# Substitutions in a minibinder against a Bacillota nuclease

The target is a nuclease from Bacillota, possibly a single domain of it.

Target sequence: MIENDVEKYLVERIAKIGGLAWKLTSPGISGVPDRIVIYHGKLYFIEVKRPGSKMRKLQEYRRKELGRQGFEVICLDSKKRVDIFIDEMKRGDGK

Starting binder sequence: MNASILLRAMLALAAFLRRGPPRGSTREITLADEDDNEILRLTVTRDPSGRVSYRFKASGPRDPRGGRYARELREFKRTLERELERLAQ

Predicted starting complex, target first:
């Protein structure tokens, strides 16, 4: 599965539940996530990766920085991972 | 849409970018909707002395999809610009 297909699937699934999936474009800047998802007052940063790709050290460092600001960075490498993310998000895991 | 959460996210990205551009260069992050209409643009410039500055632009009413979000962001524009100036210091 190529990452364009995963990203398109994410956008389609988010639209169906009434969320927003907006694209970040950042030429020449390493470690910026690919998209943001907004659903029911929460915002998630999205990193779409090829299946089997691993997070590089800079990306992991940047993920931790965003985490300190209260934002999750969700790494998606398949349609199955997208489905899991959406199910978890819809459950409102803010317990 | 909750403009407050978007404001906080953009500030987090701005802090992220502070170290990024080489002296005398400019970098941009743009945010676009699902149809590739620009919603906003954050610009970070590092001048030759190493000083960082930010510029923010929200899409105007001419963008049919982005204009809705731009109106909400304009309500917080002054706040965002003030916080970006603090990050540049």
């Amino acid at each position: 599965m190529i990452e364009n297909d995963v990203e398109k699937y994410l956008v389609e699934r988010i639209a169906k539940i009434g969320g927003l999936a907006w694209k970040l474009t950042s030429p020449g800047i390493s470690g910026v996530p690919d998209r943001i998802v907004i659903y029911h007052g929460k915002l998630y940063f999205i990193e779409v990766k090829r299946p089997g790709s691993k997070m590089r050290k800079l990306q992991e460092y940047r993920r931790k920085e965003l985490g300190r600001q209260g934002f999750e960075v969700i790494c998606l490498d398949s349609k199955k991972r997208v489905d899991i993310f959406i199910d978890e998000m819809k459950r409102g895991d803010g317990k | 849409m909750n403009a407050s959460i978007l404001l906080r996210a953009m500030l987090a990205l701005a802090a992220f970018l502070r170290r990024g551009p080489p002296r005398g260069s400019t970098r941009e992050i743009t945010l676009a909707d699902e149809d590739d209409n620009e919603i906003l643009r954050l610009t970070v410039t590092r001048d030759p002395s190493g000083r960082v500055s930010y510029r923010f632009k929200a899409s105007g009413p001419r963008d049919p999809r982005g204009g809705r979000y731009a109106r909400e962001l304009r309500e917080f524009k002054r706040t965002l610009e003030r916080e970006l100036e603090r990050l540049a210091q």

All structures and binding outcomes described here come from computation rather than measurement.

## p.Ala32Val + p.Tyr69Phe

The variant p.Ala32Val + p.Tyr69Phe comes out about level with the starting design in the prediction. On the binder's first strand, valine keeps alanine's backbone hydrogen bond to target Lys23 and adds packing against it. In the second helix, phenylalanine retains tyrosine's contact with target Trp22 and also reaches Leu20. The extra contact brings no evident gain, so the starting design remains the current lead.

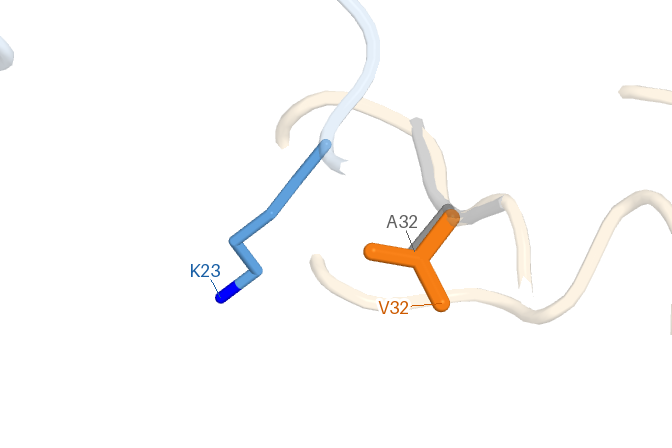
Close-up of p.Ala32Val, with the old side chain gray, the new one orange and target Lys23 blue. Each close-up shows one of several predicted models, with close polar atoms joined by dashes; the text counts only contacts that most of the models share.

## p.Tyr54Phe + p.Tyr69Leu

Combining p.Tyr54Phe + p.Tyr69Leu leaves the prediction essentially unchanged, and neither is kept. Binder position 54, on the third strand, has no lasting target contact with either ring. Leucine at position 69 still meets target Trp22, suggesting that this contact does not require an aromatic partner.

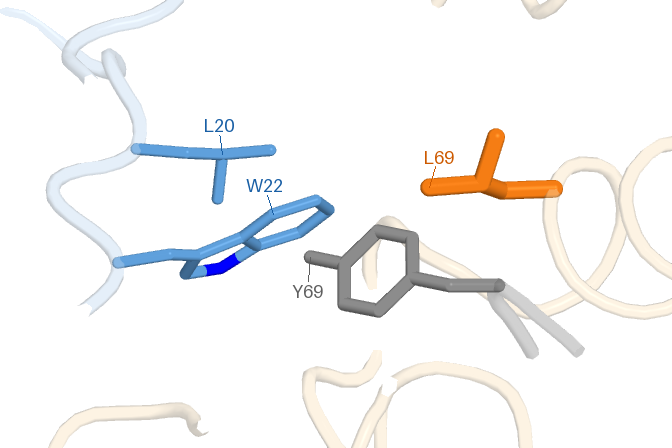
The substitution p.Tyr69Leu beside target Leu20 and Trp22.

## p.Leu13Tyr

With p.Leu13Tyr, the design comes out behind the current lead in the prediction. Leu13, in the binder's first helix, rests against target Leu24 and Phe45. Tyrosine keeps both, reaches target Val32 and hydrogen-bonds to Ser26, while binder Phe16 loses its own contact with that valine. The larger, more polar side chain may disturb the surrounding packing.

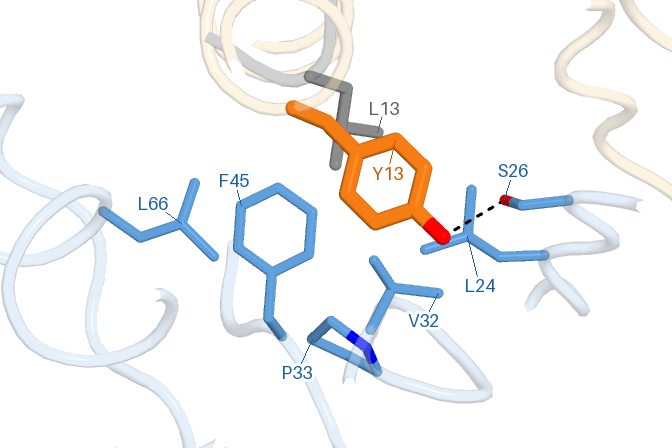
The substitution p.Leu13Tyr among target Leu24, Ser26, Val32 and Phe45.

## p.Leu13Phe

The prediction places p.Leu13Phe behind the current lead. Phenylalanine touches target Val32 but gives up Leu24 and Phe45. Since a ring fares poorly with or without a hydroxyl, leucine's branched shape probably matters as well as its hydrophobicity.

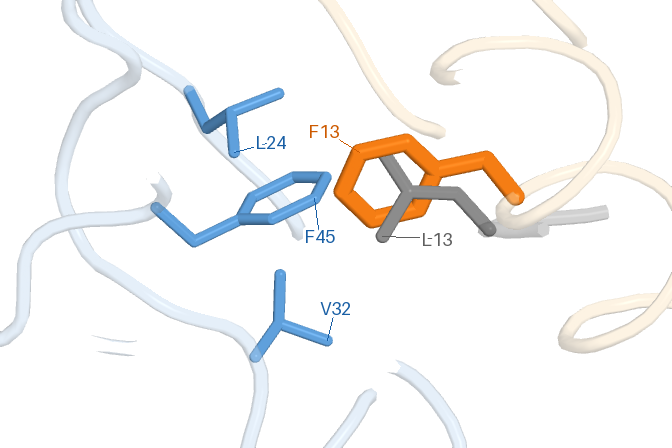
The substitution p.Leu13Phe with target Leu24, Val32 and Phe45.

## p.Asp36Tyr

The loop substitution p.Asp36Tyr roughly ties with the current lead in the prediction and is not adopted. Binder Asp36 forms a salt bridge with target Lys23, whereas tyrosine only grazes target Arg35. That salt bridge therefore appears dispensable.

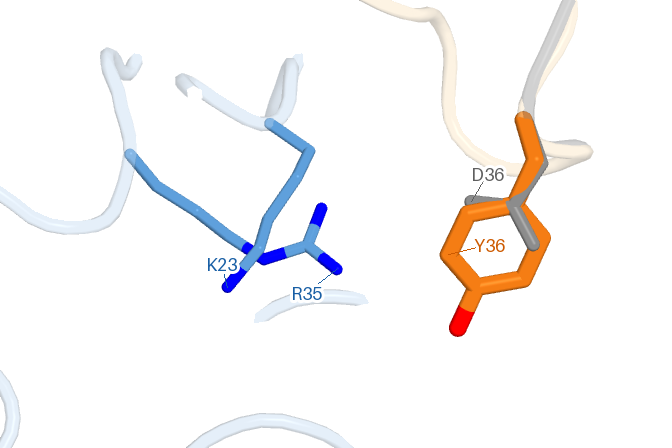
The substitution p.Asp36Tyr with target Lys23 and Arg35.

## p.Leu13Lys

The variant p.Leu13Lys comes out behind in the prediction. Lysine loses target Phe45 but forms a salt bridge with target Asp34 and hydrogen bonds to Ser26 and the backbone of Leu24 and Pro33. These bonds may not repay the cost of drawing a charge out of water into largely hydrophobic surroundings. The binder keeps Leu13.

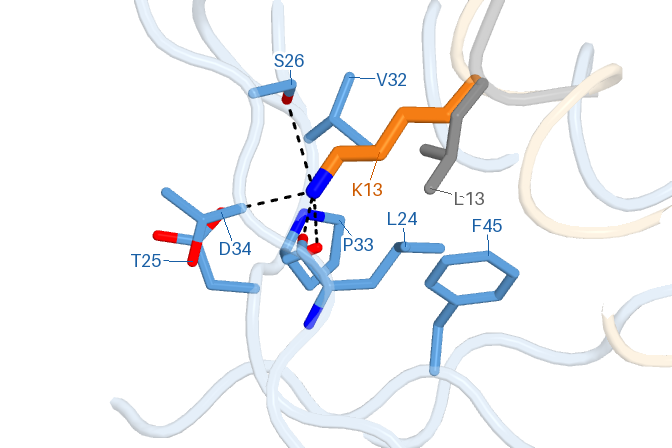
The substitution p.Leu13Lys among target Leu24, Ser26, Pro33, Asp34 and Phe45.

## p.Asp33Glu

Introducing p.Asp33Glu puts the design far behind in the prediction. Binder Asp33, in the loop after the first strand, only brushes target Trp22. The glutamate variant cannot be placed reliably on the target, so contacts cannot explain the result. With the charge unchanged, one possibility is that the loop's shape depends on the shorter side chain.

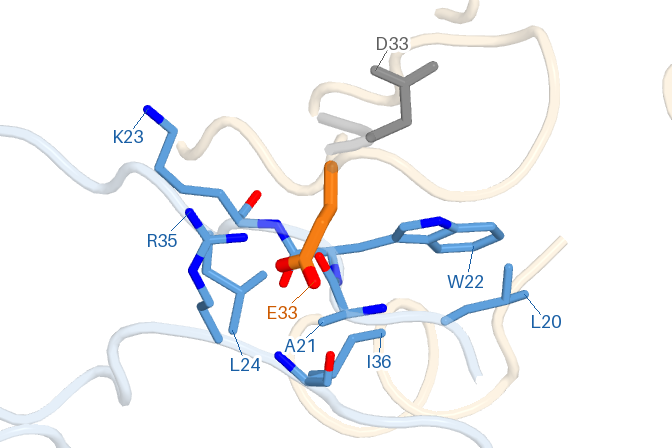
The p.Asp33Glu variant laid onto the earlier design's pose, with target residues including Trp22, Lys23 and Arg35.

## p.Phe16Pro

In the prediction, p.Phe16Pro comes out about even with the current lead, which stays in place. Phe16, late in the binder's first helix, lies against target Val32 and Arg62; proline merely skims target Gln69. Binder Leu13 gains contacts with target Val32 and Leu66, which may offset the missing ring and proline's usual cost to a helix.

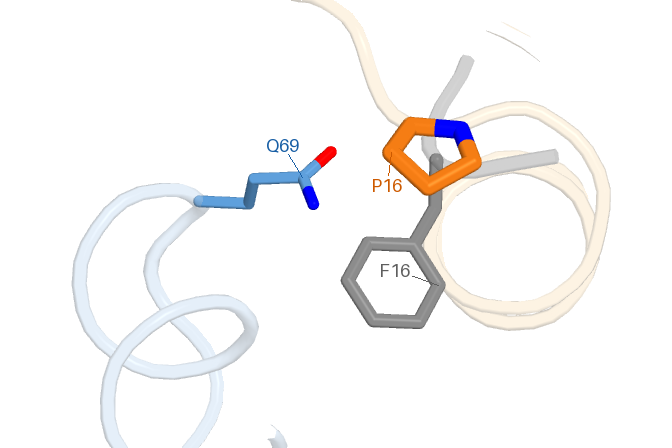
The substitution p.Phe16Pro near target Gln69, with the old binder laid onto the new pose.

## p.Ala32Leu

The variant p.Ala32Leu comes out neither ahead nor behind in the prediction and is set aside. Like valine, leucine preserves the backbone hydrogen bond to target Lys23 and adds packing there. The backbone pairing seems to matter more than side-chain size.

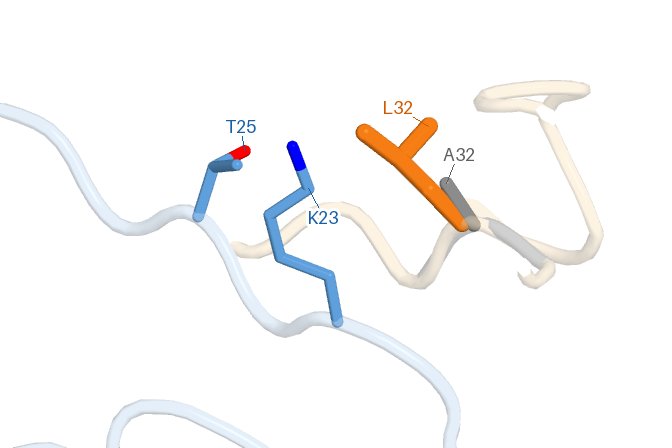
The substitution p.Ala32Leu beside target Lys23 and Thr25.

## p.Ala9Val + p.Asp36Ser

Together, p.Ala9Val + p.Asp36Ser fall behind the current lead in the prediction. Ala9, in the binder's first helix, nestles among target Leu43, Phe45 and Phe71, and valine retains only Leu43. Serine loses the salt bridge to target Lys23. Because tyrosine at binder position 36 loses that bridge without evident cost, crowding by valine is the likelier cause, although neither substitution is tested alone.

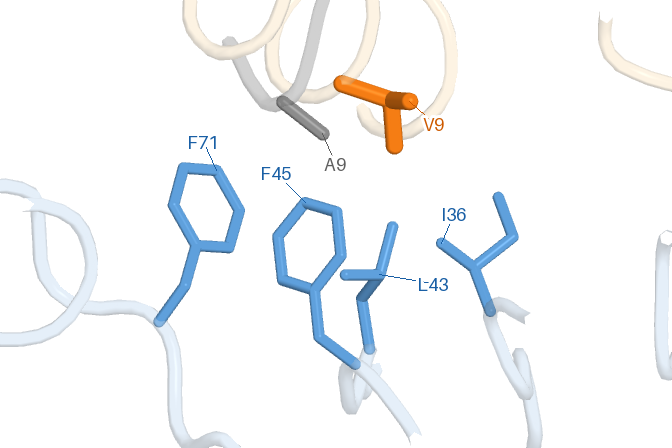
The substitution p.Ala9Val among target Ile36, Leu43, Phe45 and Phe71.

## p.Tyr69Ile

With p.Tyr69Ile, the prediction stays about level and the current lead is unchanged. Isoleucine maintains the contact with target Trp22, while binder Glu34 trades its contacts with target Ala21 for a salt bridge to Arg35. Binder position 69 appears to accept several hydrophobic shapes.

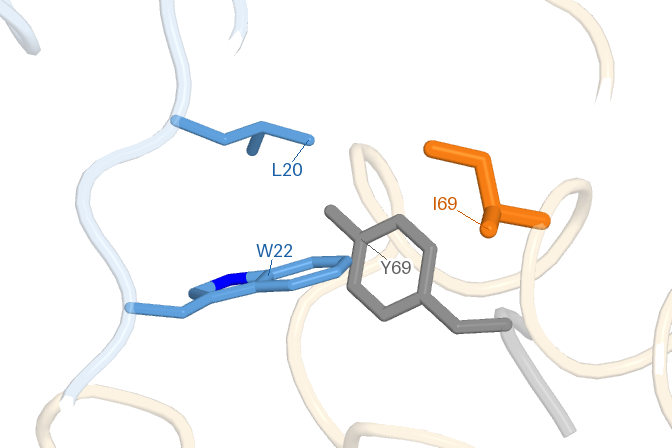
The substitution p.Tyr69Ile beside target Leu20 and Trp22.

## p.Asp36Glu

The variant p.Asp36Glu comes out ahead in the prediction and becomes the current lead. Glutamate keeps the negative charge on a longer side chain, yet it loses the salt bridge to target Lys23 and finds no persistent replacement. The contacts do not account for this gain.

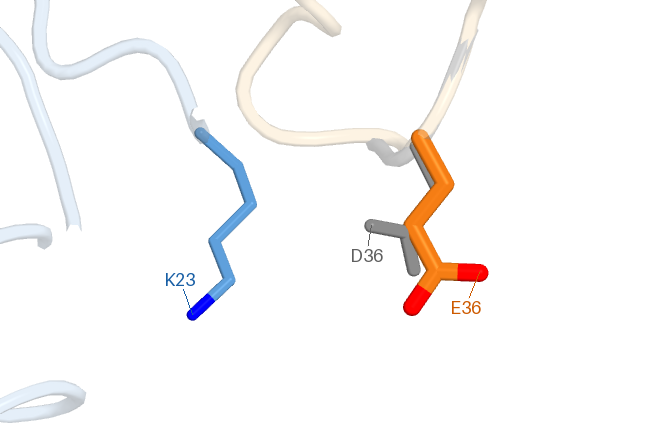
The substitution p.Asp36Glu with target Lys23.

## p.Ala12Thr + p.Arg27Ile

Built on the Glu36 design, p.Ala12Thr + p.Arg27Ile comes out far behind in the prediction. In the first helix, threonine keeps alanine's contact with target Gln69 but loses Phe71. On the first strand, isoleucine still touches target Ile29 but lacks arginine's hydrogen bond to the backbone of target Gly28, a bond no hydrocarbon side chain can make. Either loss could contribute, and the pair is discarded.

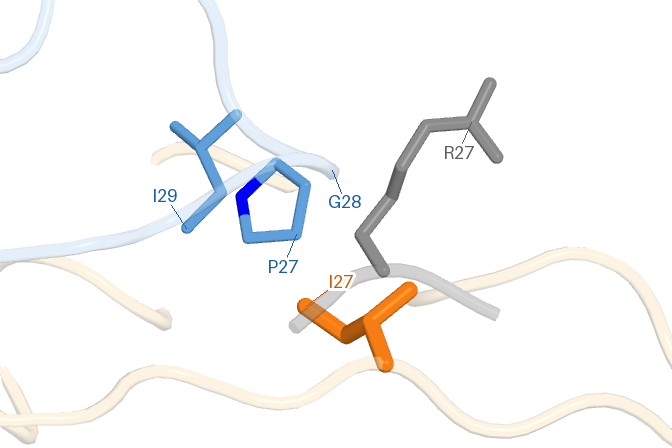
The substitution p.Arg27Ile beside target Pro27, Gly28 and Ile29.

## p.Phe16Met + p.Gly20Ala

The prediction puts p.Phe16Met + p.Gly20Ala ahead, and both join Glu36 in the current lead. Methionine keeps the contacts that phenylalanine makes in the preceding lead with the target helix at Arg62, Glu65 and Leu66, while releasing target Val32. In the following binder loop, alanine lightly touches target Ile29 and Arg62, where glycine has no lasting contact. A flexible methionine may fit the helix better, and alanine may steady the loop, but their contributions cannot be separated.

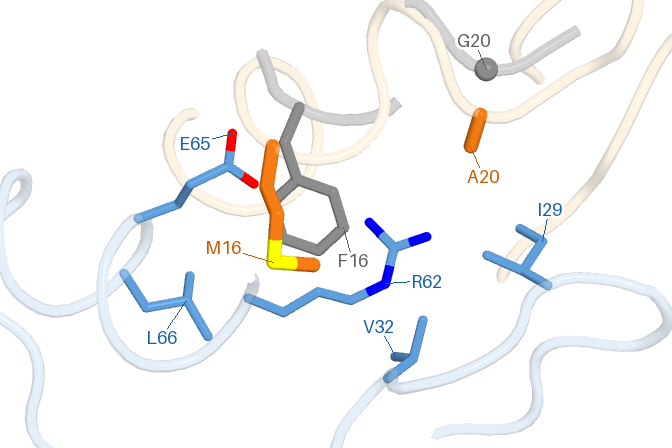
The substitutions p.Phe16Met + p.Gly20Ala with target Ile29, Val32, Arg62, Glu65 and Leu66.

## p.Ile39Val + p.Pro61Ser

The pair p.Ile39Val + p.Pro61Ser comes out behind the current lead in the prediction. Binder Ile39, on the second strand, and Pro61, in a loop, both lean against target Trp22. Valine keeps that contact but serine does not, and binder Leu13 also loses target Leu24. Thinner hydrophobic cover around the tryptophan is a plausible reason, though it cannot be assigned to one substitution.

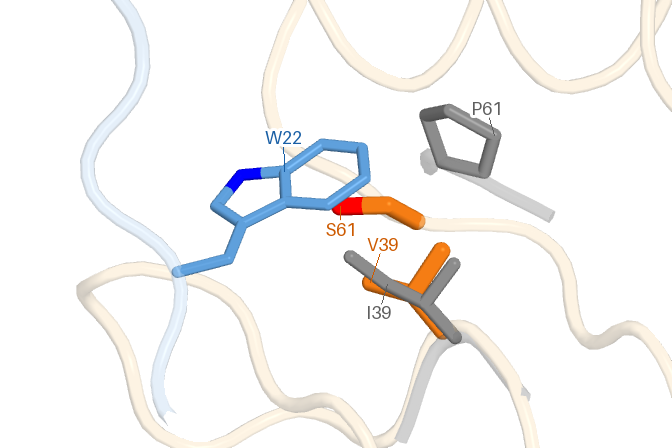
The substitutions p.Ile39Val + p.Pro61Ser with target Trp22.

## p.Arg62Asp

The charge reversal p.Arg62Asp, in a binder loop, leaves the design behind in the prediction. Neither side chain makes sustained contact with the target. However, neighbouring binder Pro61 loses target Trp22 as binder Tyr69 gains it, and binder Leu13 loses target Leu24. The effect may be indirect, through the shape of the loop.

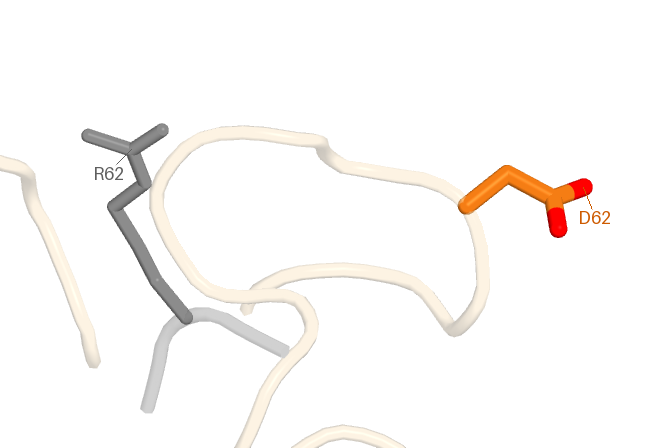
The substitution p.Arg62Asp, with the old binder laid onto the new pose and no target residue near enough to draw.

## p.Glu34Asp

The variant p.Glu34Asp comes out roughly level in the prediction and is not retained. Glu34, in a binder loop, touches target Val11 and Ala21 and hydrogen-bonds to Trp22 and the Ala21 backbone. The shorter aspartate keeps only Val11 but gains a salt bridge to target Arg35, which may compensate.

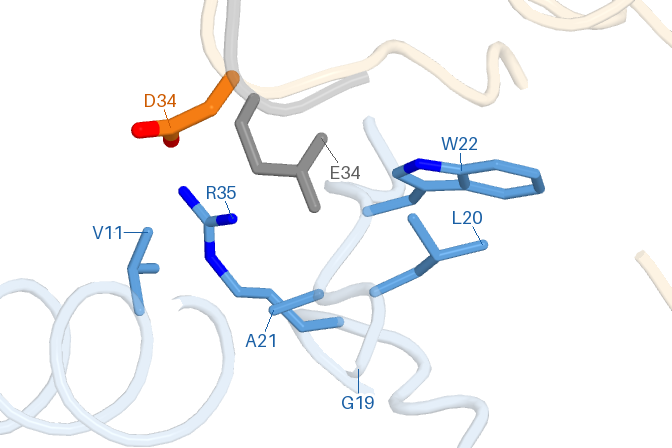
The substitution p.Glu34Asp among target Val11, Ala21, Trp22 and Arg35.

## p.Ile5Val + p.Leu17Ala

With p.Ile5Val + p.Leu17Ala, both in the first helix, the design comes out behind in the prediction. Binder position 5 shifts from target Phe71 to Leu43, and binder Ala12 loses Phe71 too. Binder Leu17 contacts target Ile29 and Val32, whereas alanine scarcely reaches that isoleucine. A new salt bridge from binder Arg19 to target Glu65 apparently cannot make up for the reduced hydrophobic packing.

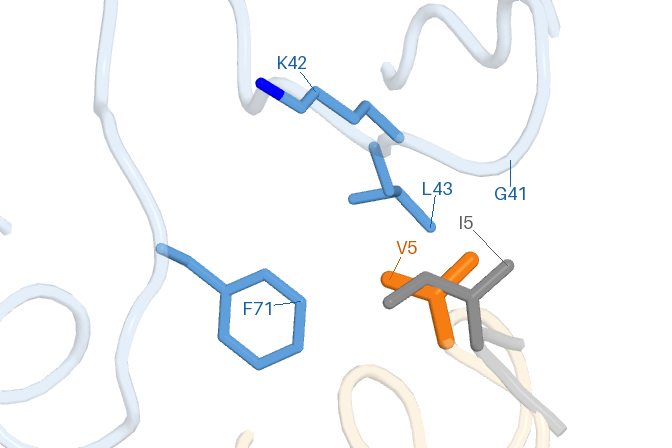
The substitution p.Ile5Val with target Gly41, Lys42, Leu43 and Phe71.

## The final design: p.Phe16Met + p.Gly20Ala + p.Asp36Glu

The best design overall carries p.Phe16Met + p.Gly20Ala + p.Asp36Glu. It comes out far ahead of the starting design in the prediction, and its interface is modelled with confidence.

Final binder sequence: MNASILLRAMLALAAMLRRAPPRGSTREITLADEDENEILRLTVTRDPSGRVSYRFKASGPRDPRGGRYARELREFKRTLERELERLAQ

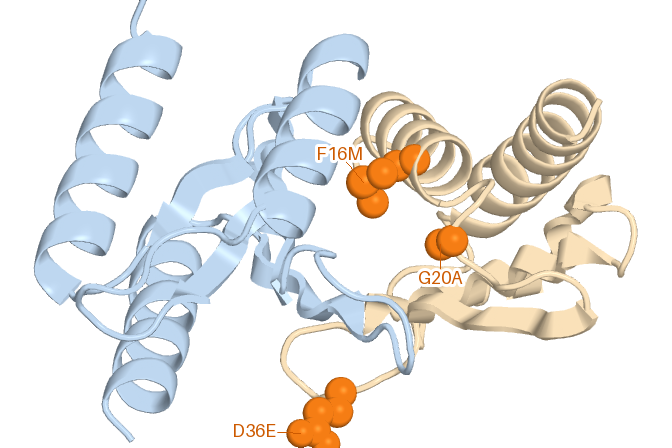
The whole final complex, with the target pale blue, the binder pale orange and side chains that differ from the start as orange spheres.

## What this target wants from a binder

The predictions favor a hydrophobic face on the binder's first helix, with side chains matched to the available space. Ile5 and the small Ala9 and Ala12 gather around target Phe71. Binder Leu13 meets target Leu24 and Phe45, Met16 lies along the target helix bearing Leu66, and Leu17 covers target Ile29 and Val32. The preference for leucine at position 13 is the best supported, since the others rest on paired substitutions.

They also favor keeping the first strand's hydrogen bonds: binder Thr30 and Ala32 pair with the backbone of target Thr25 and Lys23, and binder Arg27 bonds to the backbone of target Gly28. Target Trp22 is surrounded by nonpolar binder residues, including Leu31, Ile39 and Pro61. In the binder's loops, the predictions favor Asp33, Glu36, Arg62 and, together with Met16, Ala20, while either acidic residue serves at position 34.

The changes to avoid, by these predictions, are aromatic rings or lysine at binder position 13, glutamate at 33 and aspartate at 62, along with the combinations that enlarge the helix alanines, remove Arg27 or trim hydrophobic contacts at 5 and 17 or at 39 and 61. Additional contacts or salt bridges do not by themselves signal better predicted binding.